# Editing a minibinder against a PadR domain protein

The starting design is a 79-residue minibinder that rests two helices and a loop against its target, a transcription regulator PadR N-terminal domain-containing protein from a Candidatus Bathyarchaeota archaeon. Every structure and binding effect described here is computed, and none has been measured.

Target sequence: MDVGQQVEDLESLIKSEGLEGLIGETHRLILSSLEKGNKTATEVLREIEGKHYITSYWQVVRALLQLKRIRCVREVGRRRTETTTAGIEPIYAITANGRHLLKTLEKRRSRSRS

Starting binder: SEEEKRAEEIWAQIVALLEEYNDLLIKAEKVEKNKKEIKEVQGKLNAMFDKLFAPGYQGDPEDFEETRRLLKELAALLQ

Modelled complex:
């Protein structure tokens, strides 16, 4: 019963949060990075900065917060770091919704690249 | 520890401001008026978030006040 609703639930959640049309390449890269393991925003930025024009740490944090709103990532802990303002960052994990969104974004990318 | 609690409080304050900014940025994508003024305020907010998230930032209350002022200015332009 509930399995058939996951795609509709995610699309409805994206719309209700006002994010339609705003989920794109940055979000795909973040989700792909988190699929390999739980990471802080600093670690995600380090992995993706050479693959896309990501210009700042706060933009990665912003994208993570958007993904959290649509339940595609969740915070699973905190870690000390020397590279952020506070010296402590959340650790993010991809969720089942996040894995579904990642597959959707990868499918769109394959079709667009002709 | 006391240092960890302060760090968490600073992080929480900055993230709360970023959440407000994100909500306004989403609205700004849908607004056709005041584009020049919106772009100018966005430039100031972007520079502020670069500062707020910089390594070693100590959580200056004046910066938080200025960020809130800029967010209010942006919200007014989006009406």
């Amino acid at each position: 019963m509930d399995v058939g609703q996951q795609v509709e639930d995610l699309e409805s959640l994206i719309k209700s949060e006002g994010l339609e049309g705003l989920i794109g390449e940055t979000h795909r890269l973040i989700l792909s990075s988190l699929e390999k393991g739980n990471k802080t925003a600093t670690e995600v930025l380090r992995e993706i900065e050479g693959k896309h024009y990501i210009t700042s740490y706060w933009q990665v944090v912003r994208a993570l917060l958007q993904l959290k709103r649509i339940r595609c990532v969740r915070e699973v802990g905190r870690r000390r770091t020397e590279t952020t303002t506070a010296g402590i960052e959340p650790i993010y994990a991809i969720t089942a919704n996040g894995r579904h969104l990642l597959k959707t974004l990868e499918k769109r990318r394959s079709r667009s690249r002709s | 520890s006391e240092e960890e609690k302060r760090a968490e409080e600073i992080w929480a304050q900055i993230v709360a401001l970023l959440e407000e900014y994100n909500d306004l940025l989403i609205k700004a994508e849908k607004v056709e008026k005041n584009k020049k003024e919106i772009k100018e305020v966005q430039g100031k907010l972007n520079a502020m978030f670069d500062k707020l998230f910089a390594p070693g930032y100590q959580g200056d209350p004046e910066d938080f006040e200025e960020t809130r002022r800029l967010l209010k200015e942006l919200a007014a332009l989006l009406q």

The binder's first helix runs along a helical face of the target, with L18 lying against target W58, V61, R62 and L65. Further along, binder N22 hydrogen-bonds to target R62 and Q66, while binder E19 and D23 form salt bridges with target R69. Near the start of the helix, binder E4, A7 and W11 meet the target's strand-and-loop region between R80 and P90.

The second helix gathers N46, F49, D50 and F53 around target W58, and the binder loop that follows touches target T83 and T85. Each trial makes one or more edits to the binder and is compared with the running best, which at first is the starting design.

## Trial 1: L18E

Replacing binder L18 with glutamate is computed to be strongly unfavorable. Of the target residues that surround the leucine, glutamate touches only W58, letting go of V61, R62 and L65. Binder E19, N22 and L25 lose packing too. A carboxylate is costly to remove from water, which probably makes it a poor occupant of this largely nonpolar patch, even with an arginine nearby.

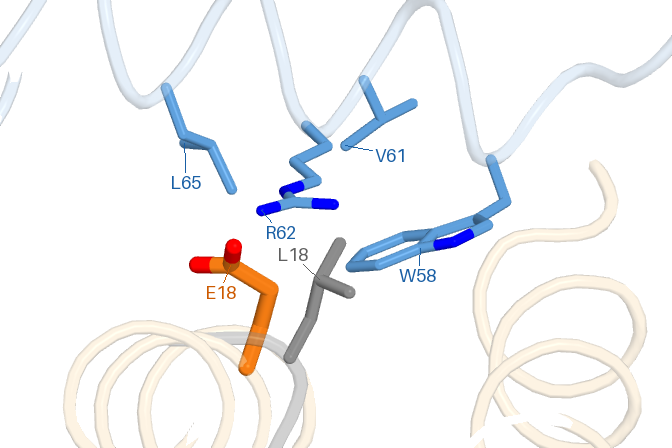
L18E beside target W58, V61, R62 and L65, with the old side chain in gray, the new one in orange and target residues in blue. Each close-up shows one of several predicted models, with close polar atoms joined by dashes; a bond that most other predictions lack is treated as absent in the text.

## Trial 2: N22Y

N22Y, one turn along the first helix, also has a large unfavorable computed effect. The tyrosine still leans on target R62 but makes neither of asparagine's hydrogen bonds, to R62 or Q66. The salt bridge from binder E19 to target R69 disappears, as does binder L25's contact with R62. This polar stretch seems to suit a compact amide better than a bulky ring.

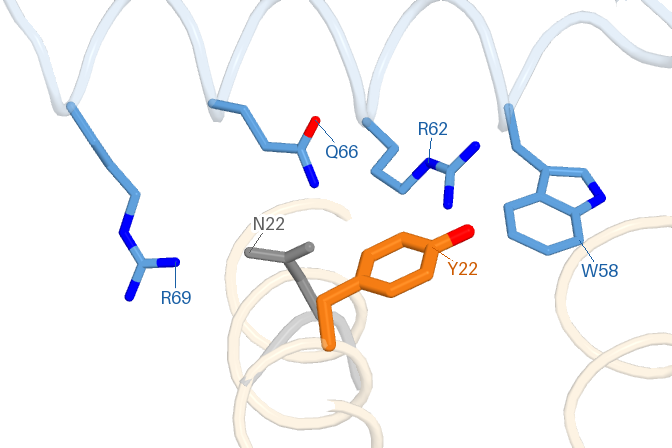
N22Y with target W58, R62, Q66 and R69.

## Trial 3: Y21S

Y21S is computed to be roughly neutral. Tyrosine lies against target W58, whereas the much smaller serine only grazes target R62. Several neighbors adjust: binder N22, for example, loses its hydrogen bond to R62 and settles against target Q66. The ring at 21 appears dispensable, perhaps because other binder residues still cover W58. The starting design remains the running best.

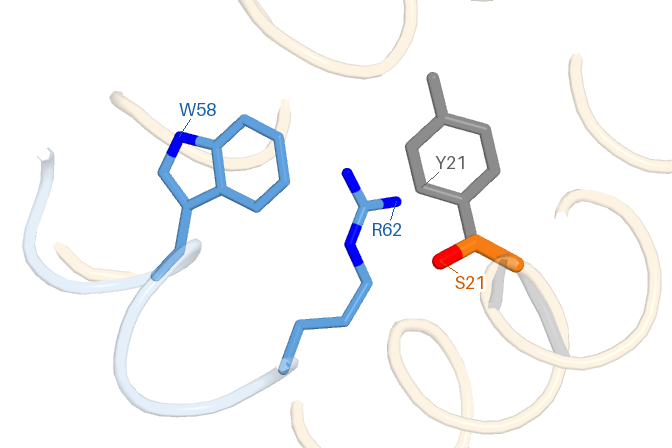
Y21S near target W58 and R62.

## Trial 4: N22W

Tryptophan in place of binder N22 is computed to be highly unfavorable. It rests on target Q66 and R69, with none of the original hydrogen bonds. Binder E19 loses hold of target L65 and R69, and binder Y21 comes off target W58. As with tyrosine, a large aromatic group here seems to give up polar contacts and unsettle its neighbors.

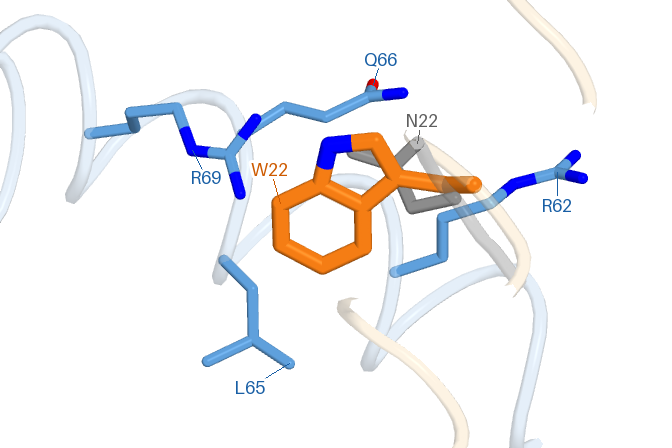
N22W among target R62, L65, Q66 and R69.

## Trial 5: L18W and D50Q

Together, L18W and D50Q are computed to be very unfavorable. The variant cannot be placed on the target with confidence, so its contacts are unknown. Both original residues touch target W58, leucine by packing and aspartate through a hydrogen bond. Crowding around that ring is plausible, but this trial cannot separate the two edits.

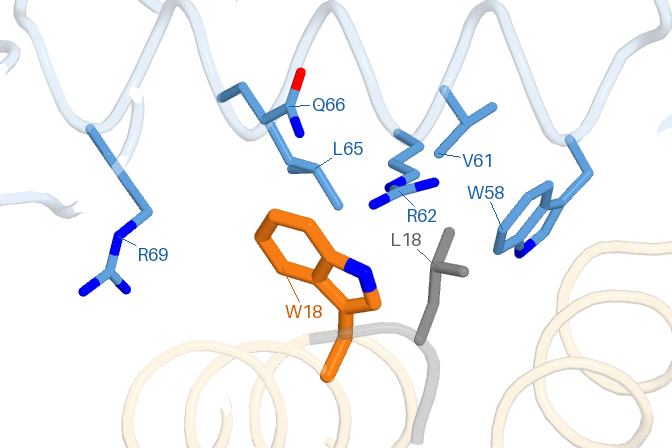
L18W with target W58, V61, R62, L65, Q66 and R69.

## Trial 6: E19D

Shortening binder E19 to aspartate makes little computed difference. The salt bridge to target R69 survives, while the contact with target L65 goes. Glutamate's extra methylene apparently adds little here, and the running best is unchanged.

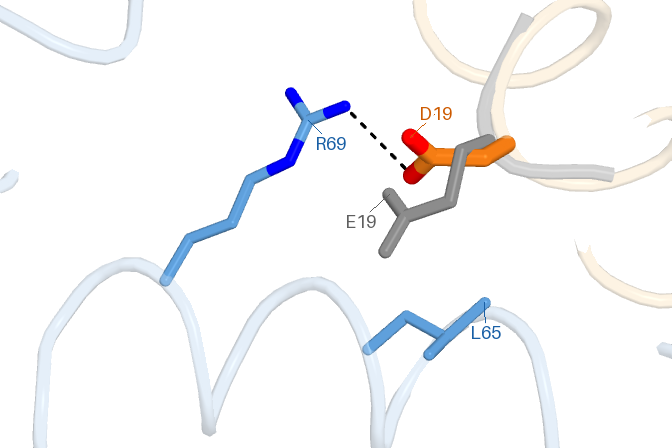
E19D next to target L65 and R69.

## Trial 7: L25V

The computed effect of L25V is unfavorable. Leucine rests on target R62, which the shorter valine hardly reaches. Binder N22 loses its hydrogen bond to R62 and binder I26 leaves target L22, though binder Y57 gains a backbone hydrogen bond to target T85. The contacts do not clearly explain the result. Valine's branching close to the backbone, which suits helices poorly, may play a part.

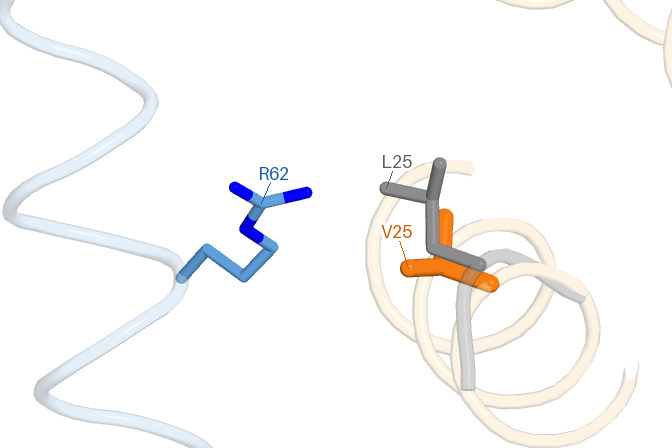
L25V alongside target R62.

## Trial 8: A7K and I10N

A7K combined with I10N is computed to be unfavorable. Binder A7 sits against target A86, but the lysine lies on T85 instead. Binder I10 only brushes T85, and asparagine finds no lasting partner. Packing on target T83, I88 and P90 also falls away, suggesting a looser fit across the strand-and-loop region. Either edit could be responsible.

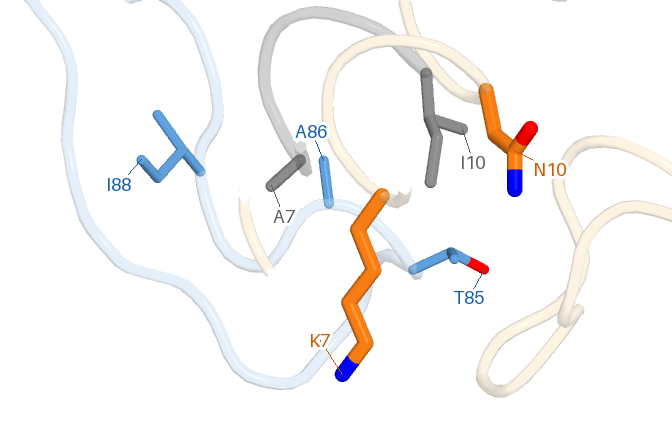
A7K and I10N by target T85, A86 and I88.

## Trial 9: E4D and L25G

Pairing E4D with L25G comes out about neutral in the computation, so neither is kept. Aspartate preserves both the salt bridge to target R80 and the packing on target I88. Glycine has no side chain to lay on target R62, while binder E8 newly reaches I88 and binder W11 reaches target V61. Unless the edits offset each other, leucine's packing at 25 is not essential, and its loss alone would not explain the valine result.

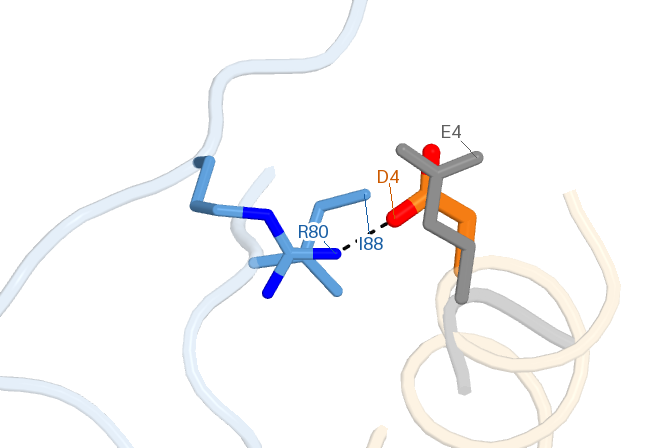
E4D with target R80 and I88.

## Trial 10: W11R

Swapping binder W11 for arginine is computed to be favorable. Tryptophan packs against target Y57, A86 and P90. Arginine keeps the A86 contact, gives up P90 and forms a hydrogen bond with Y57, while binder F53 loses touch with target V61.

Arginine pairs a long stem that can pack with a tip that donates hydrogen bonds, which may suit this site between the target's helix and loop better than a rigid ring does. W11R is carried forward in the new running best.

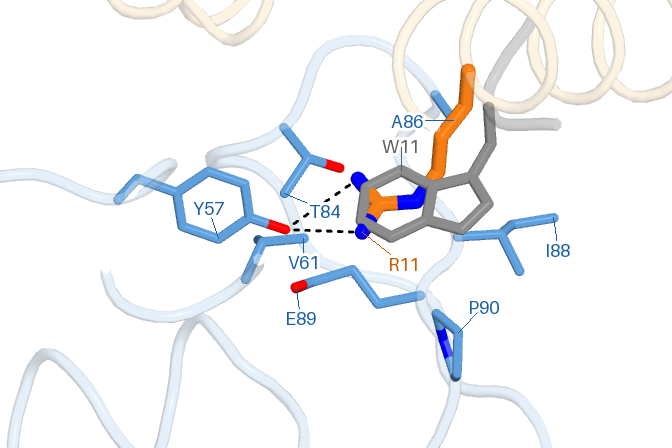
W11R amid target Y57, V61, T84, A86, I88, E89 and P90.

## Trial 11: E4T and A7V

E4T and A7V, made together, have an unfavorable computed effect. Threonine scarcely reaches target R80, and both the salt bridge and the packing on target I88 are gone. Valine touches target T85 as well as A86, while binder V15 slips off target L65. Losing the polar link to R80 is a plausible cause, though the valine may contribute.

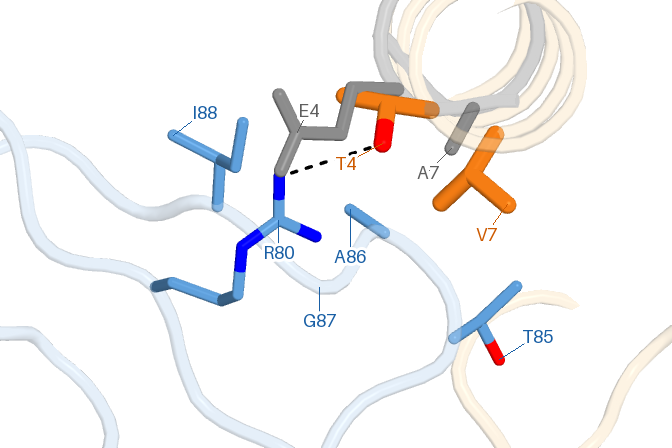
A7V and E4T with target R80, T85, A86, G87 and I88.

## Trial 12: E4Q and Y21L

The combination of E4Q and Y21L is computed to be unfavorable. Glutamine loses the link to target R80 and only skims I88, whereas leucine takes over tyrosine's packing on target W58. Binder R11 gains a hydrogen bond to target T84 and binder N22 packs against target Q66, evidently without making up the difference. Since position 21 tolerates serine, position 4 is the likelier source, but this is an inference.

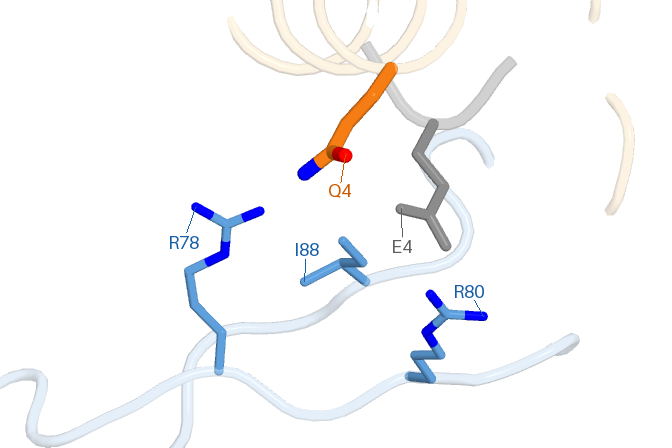
E4Q near target R78, R80 and I88.

## Trial 13: F49I and A54L

With F49I and A54L, the computed change is severely unfavorable, and no reliable binding pose emerges. In the running best, binder F49 lies against target W58 and the backbone of binder A54 hydrogen-bonds to target T85. Removing the aromatic ring could weaken the first contact, and a bulkier loop residue could disturb the second. Their separate effects are unknown.

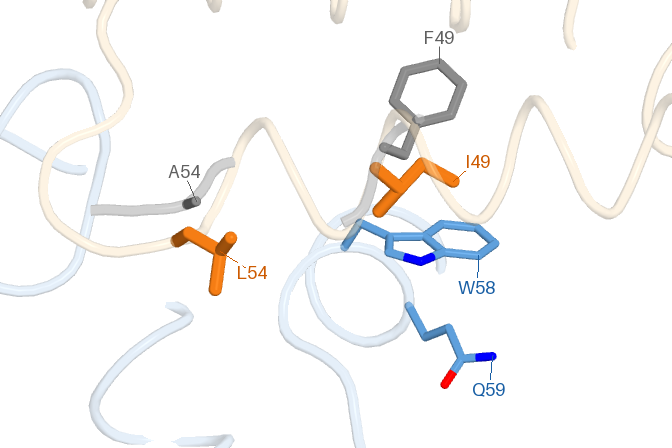
F49I and A54L laid onto the earlier design's pose, with target W58 and Q59.

## Trial 14: A7I and E19A

A7I plus E19A is computed to be essentially neutral, and the running best stands. Isoleucine keeps the contact with target A86 and extends to G87, while binder E4 adds packing on target R80. Alanine at 19 loses the salt bridge and is only just within reach of target L65 and R69. That bridge may be expendable, since binder D23 also pairs with R69, or the isoleucine may be compensating.

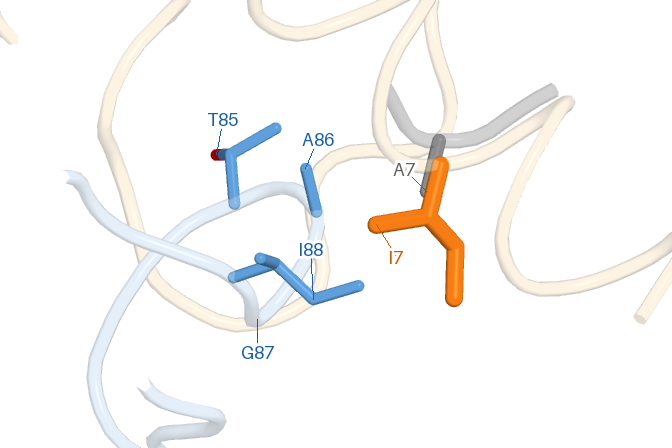
A7I against target T85, A86, G87 and I88.

## Trial 15: N22V and F53G

Making N22V and F53G at once is computed to be strongly unfavorable. Valine cannot form side-chain hydrogen bonds, and it touches target R69 instead of R62 and Q66. Glycine removes the ring that covers target Y57 and W58, leaving a faint contact with T85. New hydrogen bonds appear from binder E19 to target R69 and from binder D50 to target S56, but packing is lost elsewhere. Each edit removes a central contact, so both may matter.

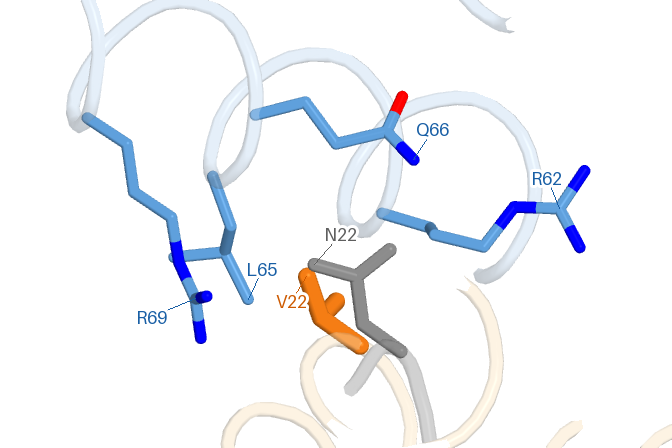
N22V with target R62, L65, Q66 and R69.

## Trial 16: N46E and D50S

N46E with D50S, both in the second helix, is computed to be favorable. The direct contacts stay alike: glutamate packs on target W58 as asparagine does, and serine keeps the hydrogen bond to it. Elsewhere, binder F53 regains target V61, binder E19 adds a backbone hydrogen bond to target R69, and binder N22 shifts its packing from target R62 to Q66.

A small, uncharged hydroxyl beside W58 may let the helices seat better, and glutamate is a good helix former. Neither edit can be credited alone, and both join W11R in the running best.

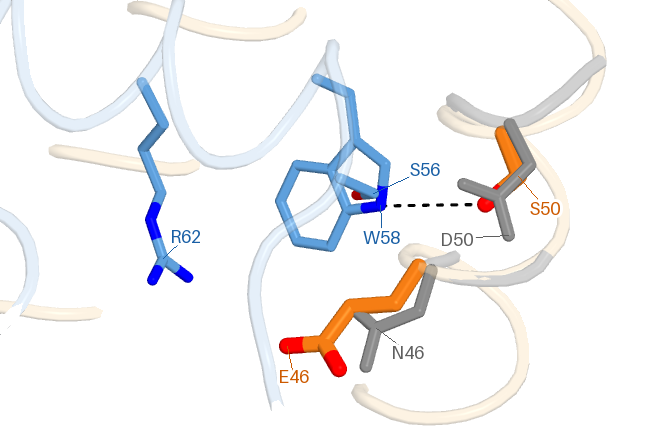
N46E and D50S around target S56, W58 and R62.

## Trial 17: L18W

On its own, L18W is computed to be very unfavorable, again with no dependable pose. The indole is probably too large for the space that leucine fills among target W58, V61, R62 and L65. This suggests that L18W could account for trial 5 without any help from D50Q.

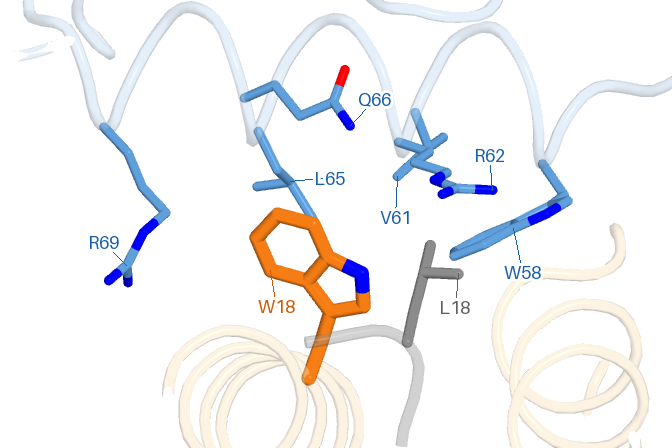
L18W shown with target W58, V61, R62, L65, Q66 and R69.

## Trial 18: E4N

For E4N, the computed effect is negligible, and the edit is not kept. Glutamate packs on target R80 and forms a salt bridge with it, while asparagine makes a hydrogen bond instead. A negative charge therefore seems optional. The threonine and glutamine variants both lack a polar link to R80, which may be the more relevant difference, although each carries a second edit.

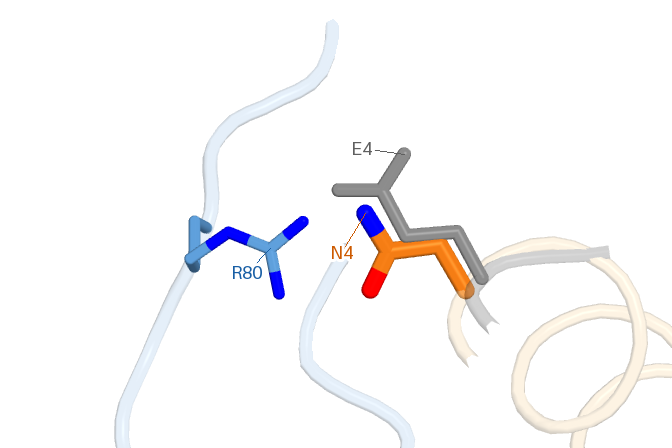
E4N beside target R80.

## The final design

The overall best is the design from trial 16, carrying W11R, N46E and D50S. Its predicted binding is far better than that of the starting design, and its interface is modelled with confidence. In that model, binder E8 also forms a salt bridge with target R78, and binder E29 rests on target L22.

Final binder: SEEEKRAEEIRAQIVALLEEYNDLLIKAEKVEKNKKEIKEVQGKLEAMFSKLFAPGYQGDPEDFEETRRLLKELAALLQ

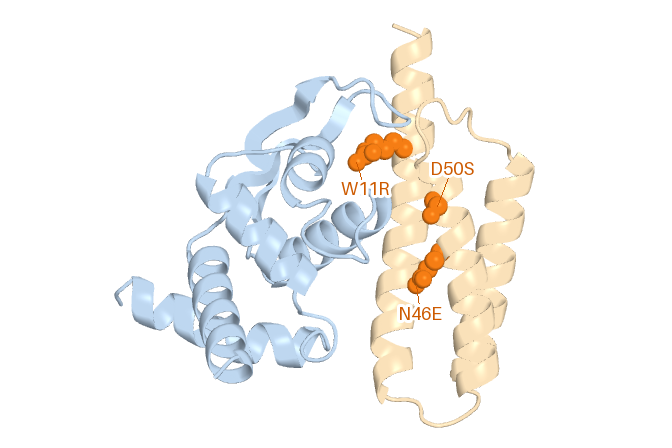
The final complex, with the target in pale blue, the binder in pale orange and the side chains that differ from the start as orange spheres.

## What this target wants from a binder

The predictions favor a medium-sized hydrophobic side chain at binder position 18, where leucine fits among target W58, V61, R62 and L65, and a compact polar one at 22, where asparagine hydrogen-bonds to target Q66. They argue against glutamate or tryptophan at 18 and large aromatics at 22.

Around target W58, they favor binder E46 and S50 as a pair. They also support keeping binder F49, F53 and the small loop residue A54, though these are tested only in paired edits.

Toward the target's strand-and-loop region, the favored choices are arginine at binder position 11, hydrogen-bonding to target Y57, and a side chain at 4 that keeps a polar link to target R80, as glutamate, aspartate and asparagine do. Binder positions 19 and 21 look more forgiving, while valine is best avoided at 25.